# Side-chain changes in a minibinder against SUFU

The target is Suppressor of fused protein (SUFU) from Halomonas cupida.

Target sequence: MEKNSIYSGLMSHVDTFWPSEKKEVFSWEKGGIKSILPDFRVLRISPGKQGEPWVYLTLGAWEVDNNLPFRQEFLIISPYESPRHIETLAMLSSYYSGTANLSTGSCVNIGREWLEGATCTHLLISLPYPYGPELENYNSSQISVKYRWLLPIHSSEKDFLDKYGLEELEKRFDKNEMDYLDPLRASVVIE

Starting binder sequence: MTKREKAMQKLVNFFADDSIEAYESAGYNDHKEEDLRETLREQYNNQFKEDEKLIEFAEKFGL

Backbone model:
């Protein structure tokens, strides 16, 4: 595998979905993540139009060997800009580096609210439904990469996930027209 | 300290700079290092309920 061509291909893939949007790169000069994923960075994509979300993506989580036929990158979709998303993606990628065990349906307690003043404290590893399978799947002659959406959920929804599984939770989201961009959204499993 | 507590301390020290560095990289100058360290402790306590799993996780990084 040639790293530079993979990174370029992934960046072109991202550019297909956000061709005009401002993209800023955040990289590490020190710390644990620099030691374990030296080329890891986070892309912050500003909304192209008022009302569109901010998008934060990892670039470099694909280097984690997960023993699957595809590698993974992660993204957060947010109603507004926050440094928490950059911190969260770095912390999650560090965790992923040591476990390689973040598949769809996995859930991470991030140790705080995903946004200041918000209520959700967990991230569900989901398919990137707002952008569809075309964003999800990057395939080249060298590598297959799948993008995973880190969906903020409540601890009560995590409890429901553990008891009933991902499909049942997703049905609840659909039934309740869950607004993933509302930082104060109610739990779909608590009245 | 117990073996779990030693592993936790090493992990938090090793990865706390990720959180601090990310905060500074985003252009925010006013942060509290202890709040970021507590966030990491909370994450690891929730992710690794069994002491041996946390210890094994630390060992993956040579800690």
């Amino acid at each position: 595998m040639e790293k530079n061509s993979i990174y370029s291909g992934l960046m072109s893939h991202v550019d297909t979905f956000w061709p005009s949007e401002k993209k800023e790169v955040f990289s590490w000069e020190k710390g644990g993540i620099k030691s374990i994923l030296p080329d890891f960075r986070v892309l912050r994509i500003s909304p192209g139009k008022q009302g569109e979300p901010w998008v934060y993506l990892t670039l470099g989580a694909w280097e984690v060997d997960n023993n699957l036929p595809f590698r993974q990158e992660f993204l957060i979709i947010s109603p507004y800009e926050s440094p928490r998303h950059i911190e969260t993606l770095a912390m999650l990628s560090s965790y992923y580096s040591g476990t390689a065990n973040l598949s769809t349906g996995s859930c991470v307690n991030i140790g705080r609210e995903w946004l200041e003043g918000a209520t959700c404290t967990h991230l569900l590893i989901s398919l990137p439904y707002p952008y569809g399978p075309e964003l999800e799947n990057y395939n080249s002659s060298q590598i297959s990469v799948k993008y995973r959406w880190l969906l903020p959920i409540h601890s009560s929804e995590k409890d429901f996930l553990d008891k009933y599984g991902l499909e049942e939770l997703e049905k609840r989201f659909d039934k309740n027209e869950m607004d993933y961009l509302d930082p104060l959204r109610a739990s779909v499993v608590i009245e | 300290m117990t073996k779990r507590e030693k592993a936790m301390q090493k992990l938090v020290n090793f990865f706390a700079d990720d959180s601090i560095e990310a905060y500074e990289s985003a252009g925010y100058n006013d942060h509290k290092e202890e709040d970021l360290r507590e966030t990491l402790r909370e994450q690891y306590n929730n992710q690794f309920k069994e002491d041996e799993k946390l210890i094994e996780f630390a060992e993956k990084f040579g800690l």

All structures and binding effects described here are predicted by computation, and none is measured in a laboratory.

## 1. Q47H

Q47H, in the binder's second helix, strongly underperforms the starting design in silico. The glutamine hydrogen-bonds to target Y95 and lies against Y95 and V108. Histidine keeps only the packing with Y95, and the neighbouring binder residue N46 loses its hydrogen bond to target N109. The shorter, stiffer side chain probably cannot place a polar group where the amide does. The starting design remains the template, the best design so far and the basis of the next mutant.

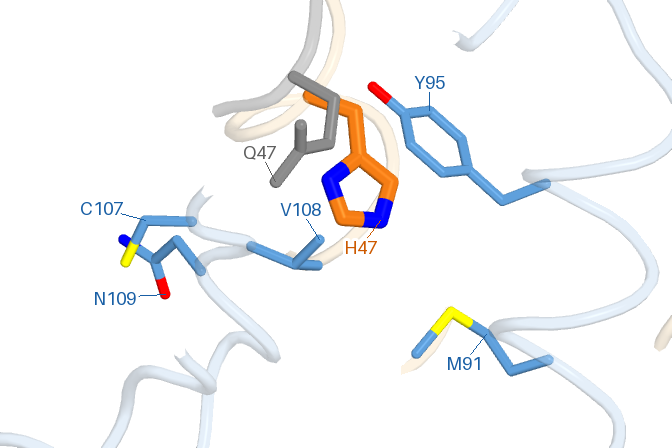
Q47H near target Y95, V108 and N109, with the old side chain in gray, the new one in orange and target residues in blue. Each close-up shows one of several predicted models, with close polar atoms joined by dashes; a bond that most other predictions lack is treated as absent in the text.

## 2. E21Y

The predicted effect of E21Y, in the first helix, is strongly negative. The glutamate rests against target W28 and hydrogen-bonds to the backbone of E29, close to that residue's like charge. Tyrosine gives up these contacts for target K30 and G31, and the binder shifts. Despite new contacts elsewhere, binder F14 loses its backbone hydrogen bond to target G32, and binder F15 leaves target G32 and I36. The ring appears to suit this loop poorly, at a cost that outweighs removing the charge.

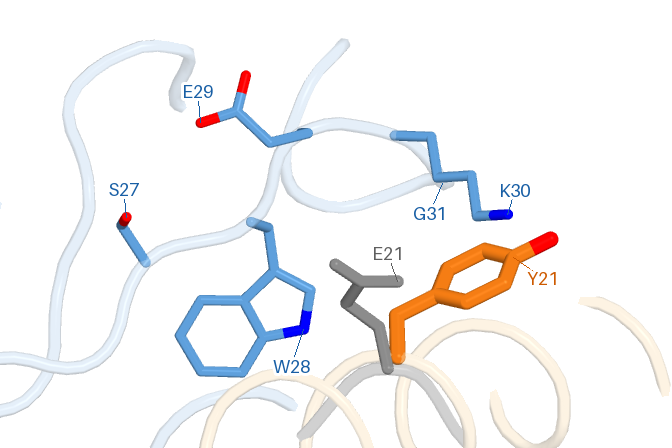
E21Y beside the target segment from S27 to G31.

## 3. S25E

S25E, also in the first helix, is expected to reduce affinity sharply. The serine only grazes target F26, yet with glutamate the binder can no longer be placed reliably. So marginal a contact does not explain the result, although the added negative charge may be unfavourable here.

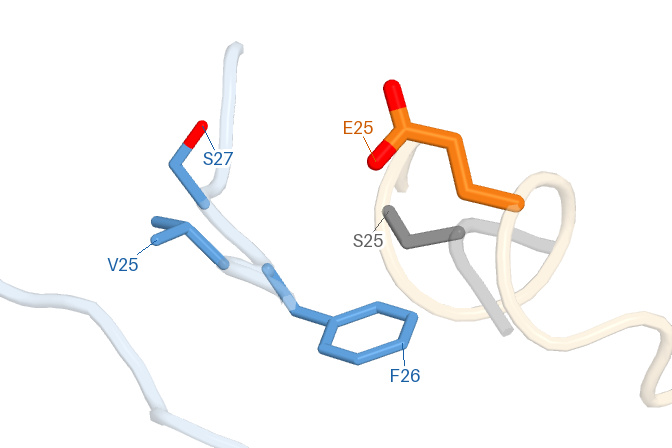
S25E with target V25, F26 and S27.

## 4. F61Y

F61Y, in the third helix, underperforms the template by a wide margin in silico. The phenylalanine sits against target I36, S97 and G98, whereas tyrosine holds no consistent contact with the target. The hydrogen bond from binder Q47 to target Y95 also disappears. Since the residues differ only by a hydroxyl, the site plausibly lacks either room or a bonding partner for that group.

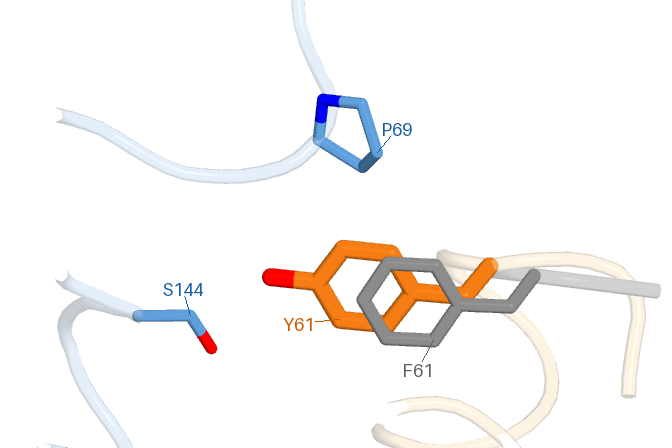
F61Y with target P69 and S144, the old binder superimposed on the new pose.

## 5. F57M

For F57M, also in the third helix, the predicted effect is negative. The phenylalanine spans target Y95, G98 and T99, and methionine retains only Y95. Contacts rearrange elsewhere: binder N46 trades its hydrogen bond to target N109 for one to the G111 backbone, and binder Q43 loses its packing against target I110. A flexible nonpolar chain seems to be only a partial substitute for a broad ring.

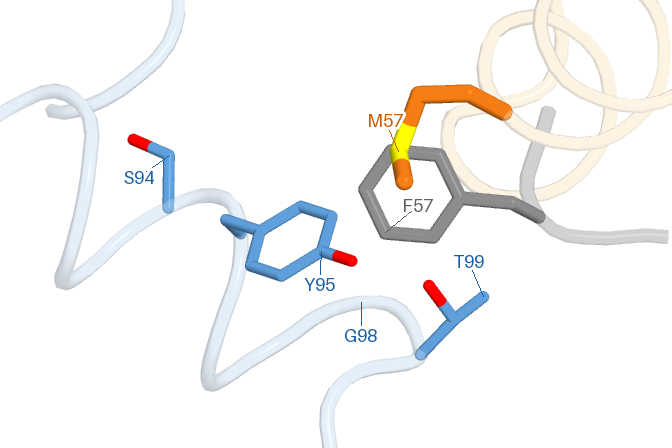
F57M facing target S94, Y95, G98 and T99.

## 6. F57N

A large loss of affinity is expected from F57N. With asparagine replacing the ring that covers target Y95, G98 and T99, the complex has no dependable predicted arrangement. Read alongside F57M, this suggests that the position needs nonpolar bulk, which methionine supplies in part and a short polar amide does not.

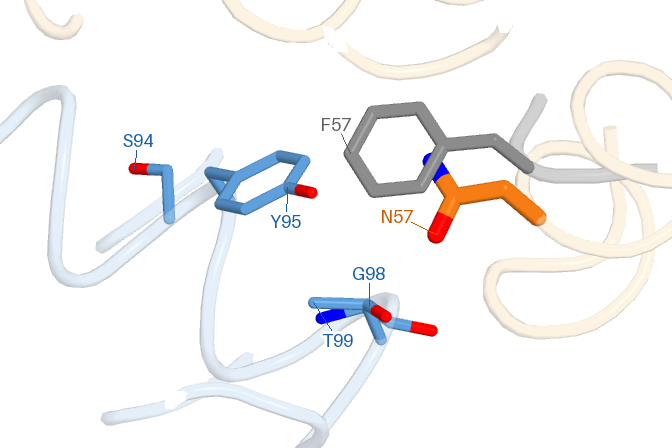
F57N with target S94, Y95, G98 and T99.

## 7. L36K

L36K, in the second helix, has a strongly negative predicted effect. The leucine is at the edge of contact with target E87. Lysine forms a salt bridge with E87 but also approaches the positive charge of target R112. The binder moves, and as in E21Y, its F14 and F15 lose contacts around target G32. The salt bridge is apparently too little compensation for the nearby repulsion and the displaced first helix.

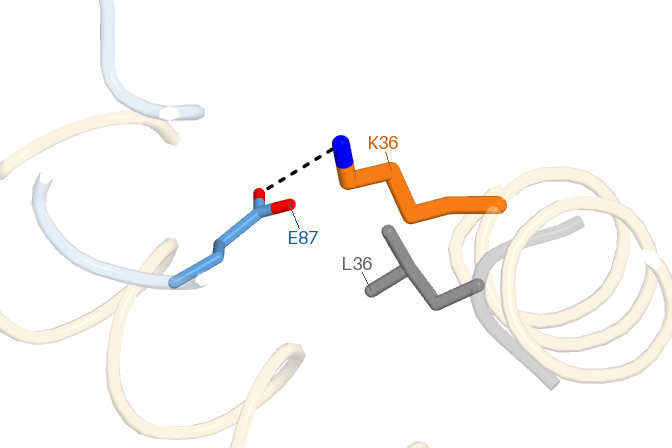
L36K and target E87, with the old binder overlaid on the new pose.

## 8. T39Y

In silico, T39Y in the second helix underperforms the template heavily. The compact threonine fits against target G111 and R112, while the tyrosine mutant yields no trustworthy placement. Crowding against this target loop is a possible cause, but there are no reliable new contacts to confirm it.

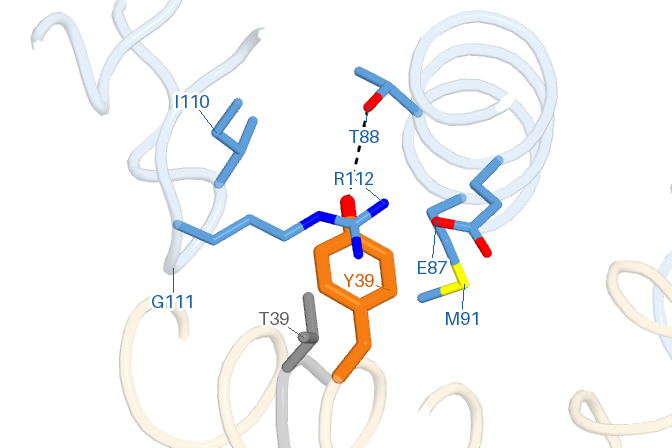
T39Y among target E87, M91, G111 and R112.

## 9. D18M

D18M, in the first helix, is expected to reduce affinity greatly. The aspartate hydrogen-bonds to the backbone of target G32 and I33, while its own backbone bonds to target W28. With methionine, the binding mode becomes uncertain. G32 and I33 begin a target helix, where exposed backbone NH groups typically favour a short, negatively charged acceptor. Methionine probably fails to cap the helix in this way.

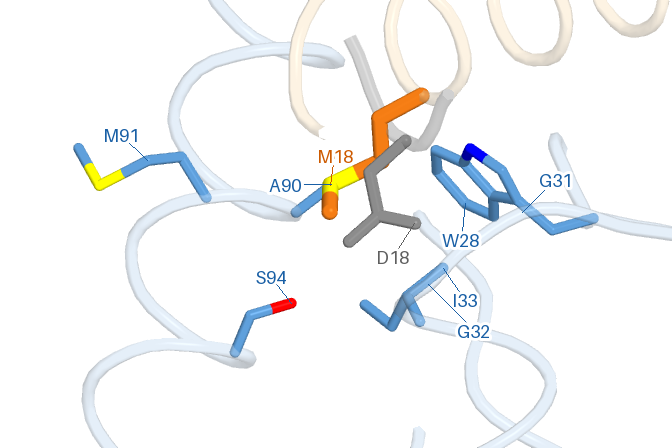
D18M near target W28, G31, G32 and I33.

## 10. E21Q

E21Q outperforms the template in silico. Glutamine preserves the glutamate's packing against target W28 and its hydrogen bond to the E29 backbone, and it adds packing and a backbone hydrogen bond with target K30. It also removes the like-charge pairing with E29. Tyrosine removes that charge too, so the benefit likely depends on doing so while keeping the original shape and hydrogen bonding. This mutant becomes the template.

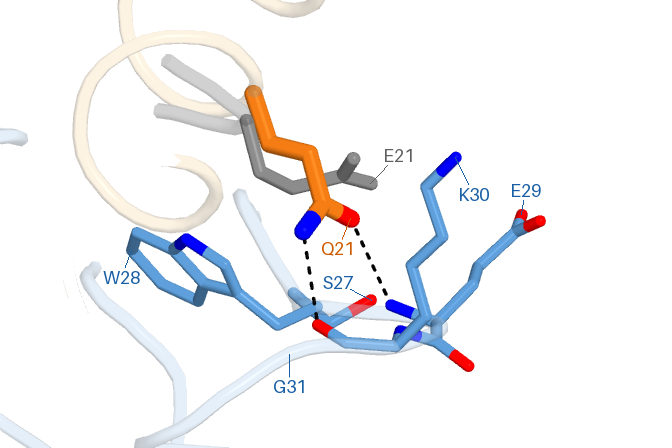
E21Q alongside target W28, E29 and K30.

## 11. Q43F

Q43F, in the second helix, is expected to enhance affinity over the E21Q template. The glutamine contacts target M91 and I110. Phenylalanine keeps both and extends to L92, Y95 and V108, a largely hydrophobic patch that a ring probably fills better than an amide. Nearby, binder Q47 gives up its contact with target V108 and gains a hydrogen bond to the N109 backbone. Other contacts also change, including a lost hydrogen bond between binder S19 and target E87. E21Q/Q43F becomes the template.

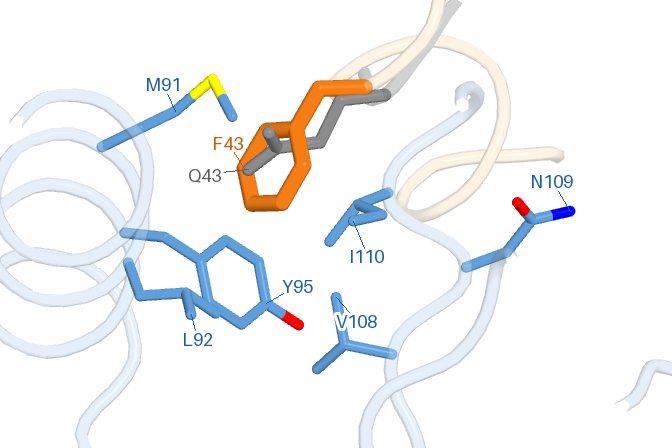
Q43F with target M91, L92, Y95, V108 and I110.

## 12. D17E

The predicted effect of D17E, in the first helix, is neutral. The aspartate scarcely reaches target K30, while the longer glutamate lies against K30 and G31 and forms a salt bridge with K30. The added contacts bring no evident gain, perhaps because pairing two flexible, charged side chains costs about as much as it returns. The change is not kept.

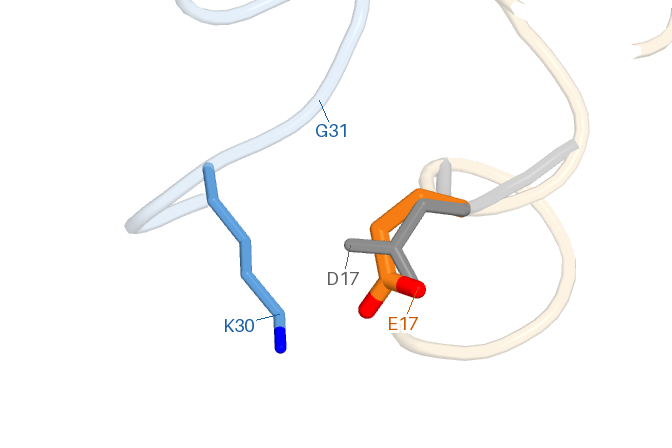
D17E next to target K30 and G31.

## 13. K60M

K60M, in the third helix, performs on a par with the template in silico. The lysine rests against target G98 and hydrogen-bonds to its backbone, and methionine retains just the packing. That hydrogen bond, and the positive charge, therefore seem to contribute little. The template keeps its lysine.

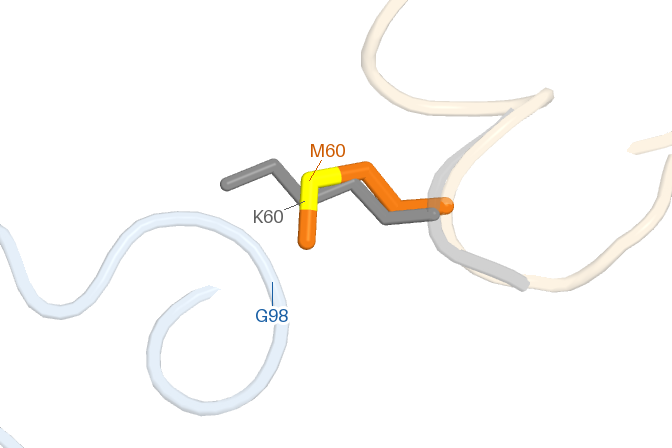
K60M beside target G98.

## 14. F48R

Affinity is expected to stay about the same with F48R, in the loop after the second helix. The phenylalanine contacts target Y95 and T99, which arginine only brushes. Target V108 meanwhile exchanges its contact with binder F43 for one with binder Q47. This ring appears more dispensable than F57, although both meet Y95 and T99. The template is unchanged.

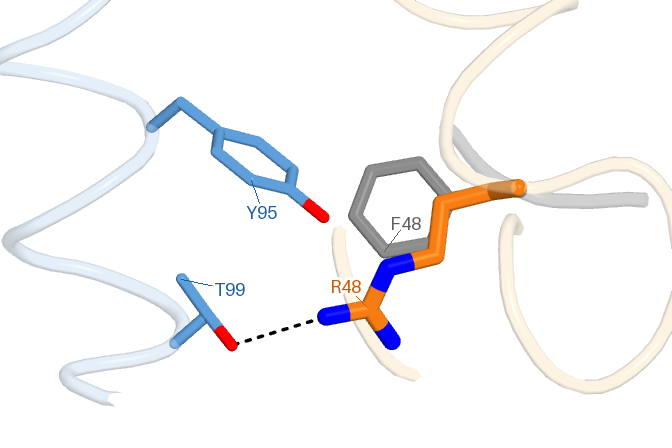
F48R near target Y95 and T99.

## 15. S25L

S25L has no appreciable predicted effect relative to the template. Like the serine, leucine makes only glancing contact with target F26, and it also skims S27. Its tolerance suggests that the earlier loss with S25E reflects charge more than size, although the two mutants come from different templates. The serine is retained.

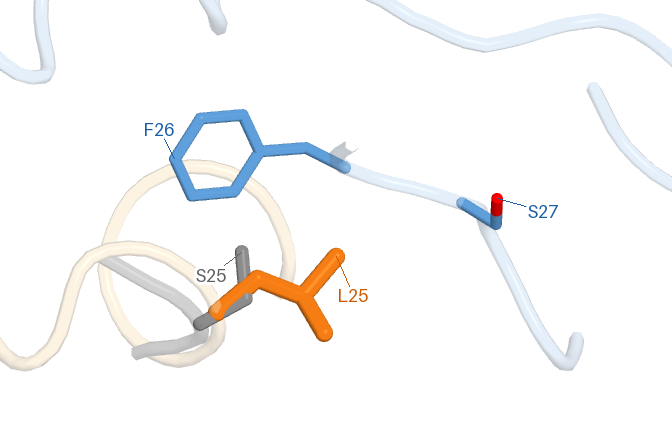
S25L with target F26 and S27.

## The resulting design

The best design overall is E21Q/Q43F, which outperforms the starting binder by a large margin in silico and has a confidently predicted interface.

Final binder sequence: MTKREKAMQKLVNFFADDSIQAYESAGYNDHKEEDLRETLREFYNNQFKEDEKLIEFAEKFGL

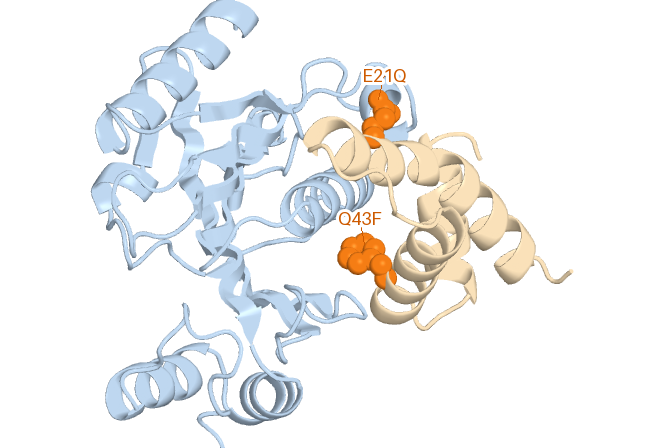
The final complex, with the target in pale blue, the binder in pale orange and the changed side chains, Q21 and F43, as orange spheres.

## What the predictions favour against this target

At the target segment from W28 to I33, the predictions favour polar side chains that bond to backbone: aspartate at binder position 18 and neutral glutamine at 21. Binder F14 and F15 sit against target G32, and both mutants that dislodge them fare poorly.

Around target Y95, the preference is for nonpolar rings. Phenylalanine at binder position 43 covers the patch formed with target M91, L92, V108 and I110, while binder F57 and F61 lie on either side of the contact with target G98. Glutamine is preferred to histidine at binder position 47, and threonine to tyrosine at 39.

Binder positions 17, 48 and 60 tolerate the changes tried, and 25 accepts leucine. The predictions argue against glutamate at 25, lysine at 36, methionine at 18, smaller side chains at 57, and tyrosine at 21, 39 or 61. Neither new salt bridge improves predicted affinity; the gains come from neutral backbone hydrogen bonding and broader hydrophobic contact.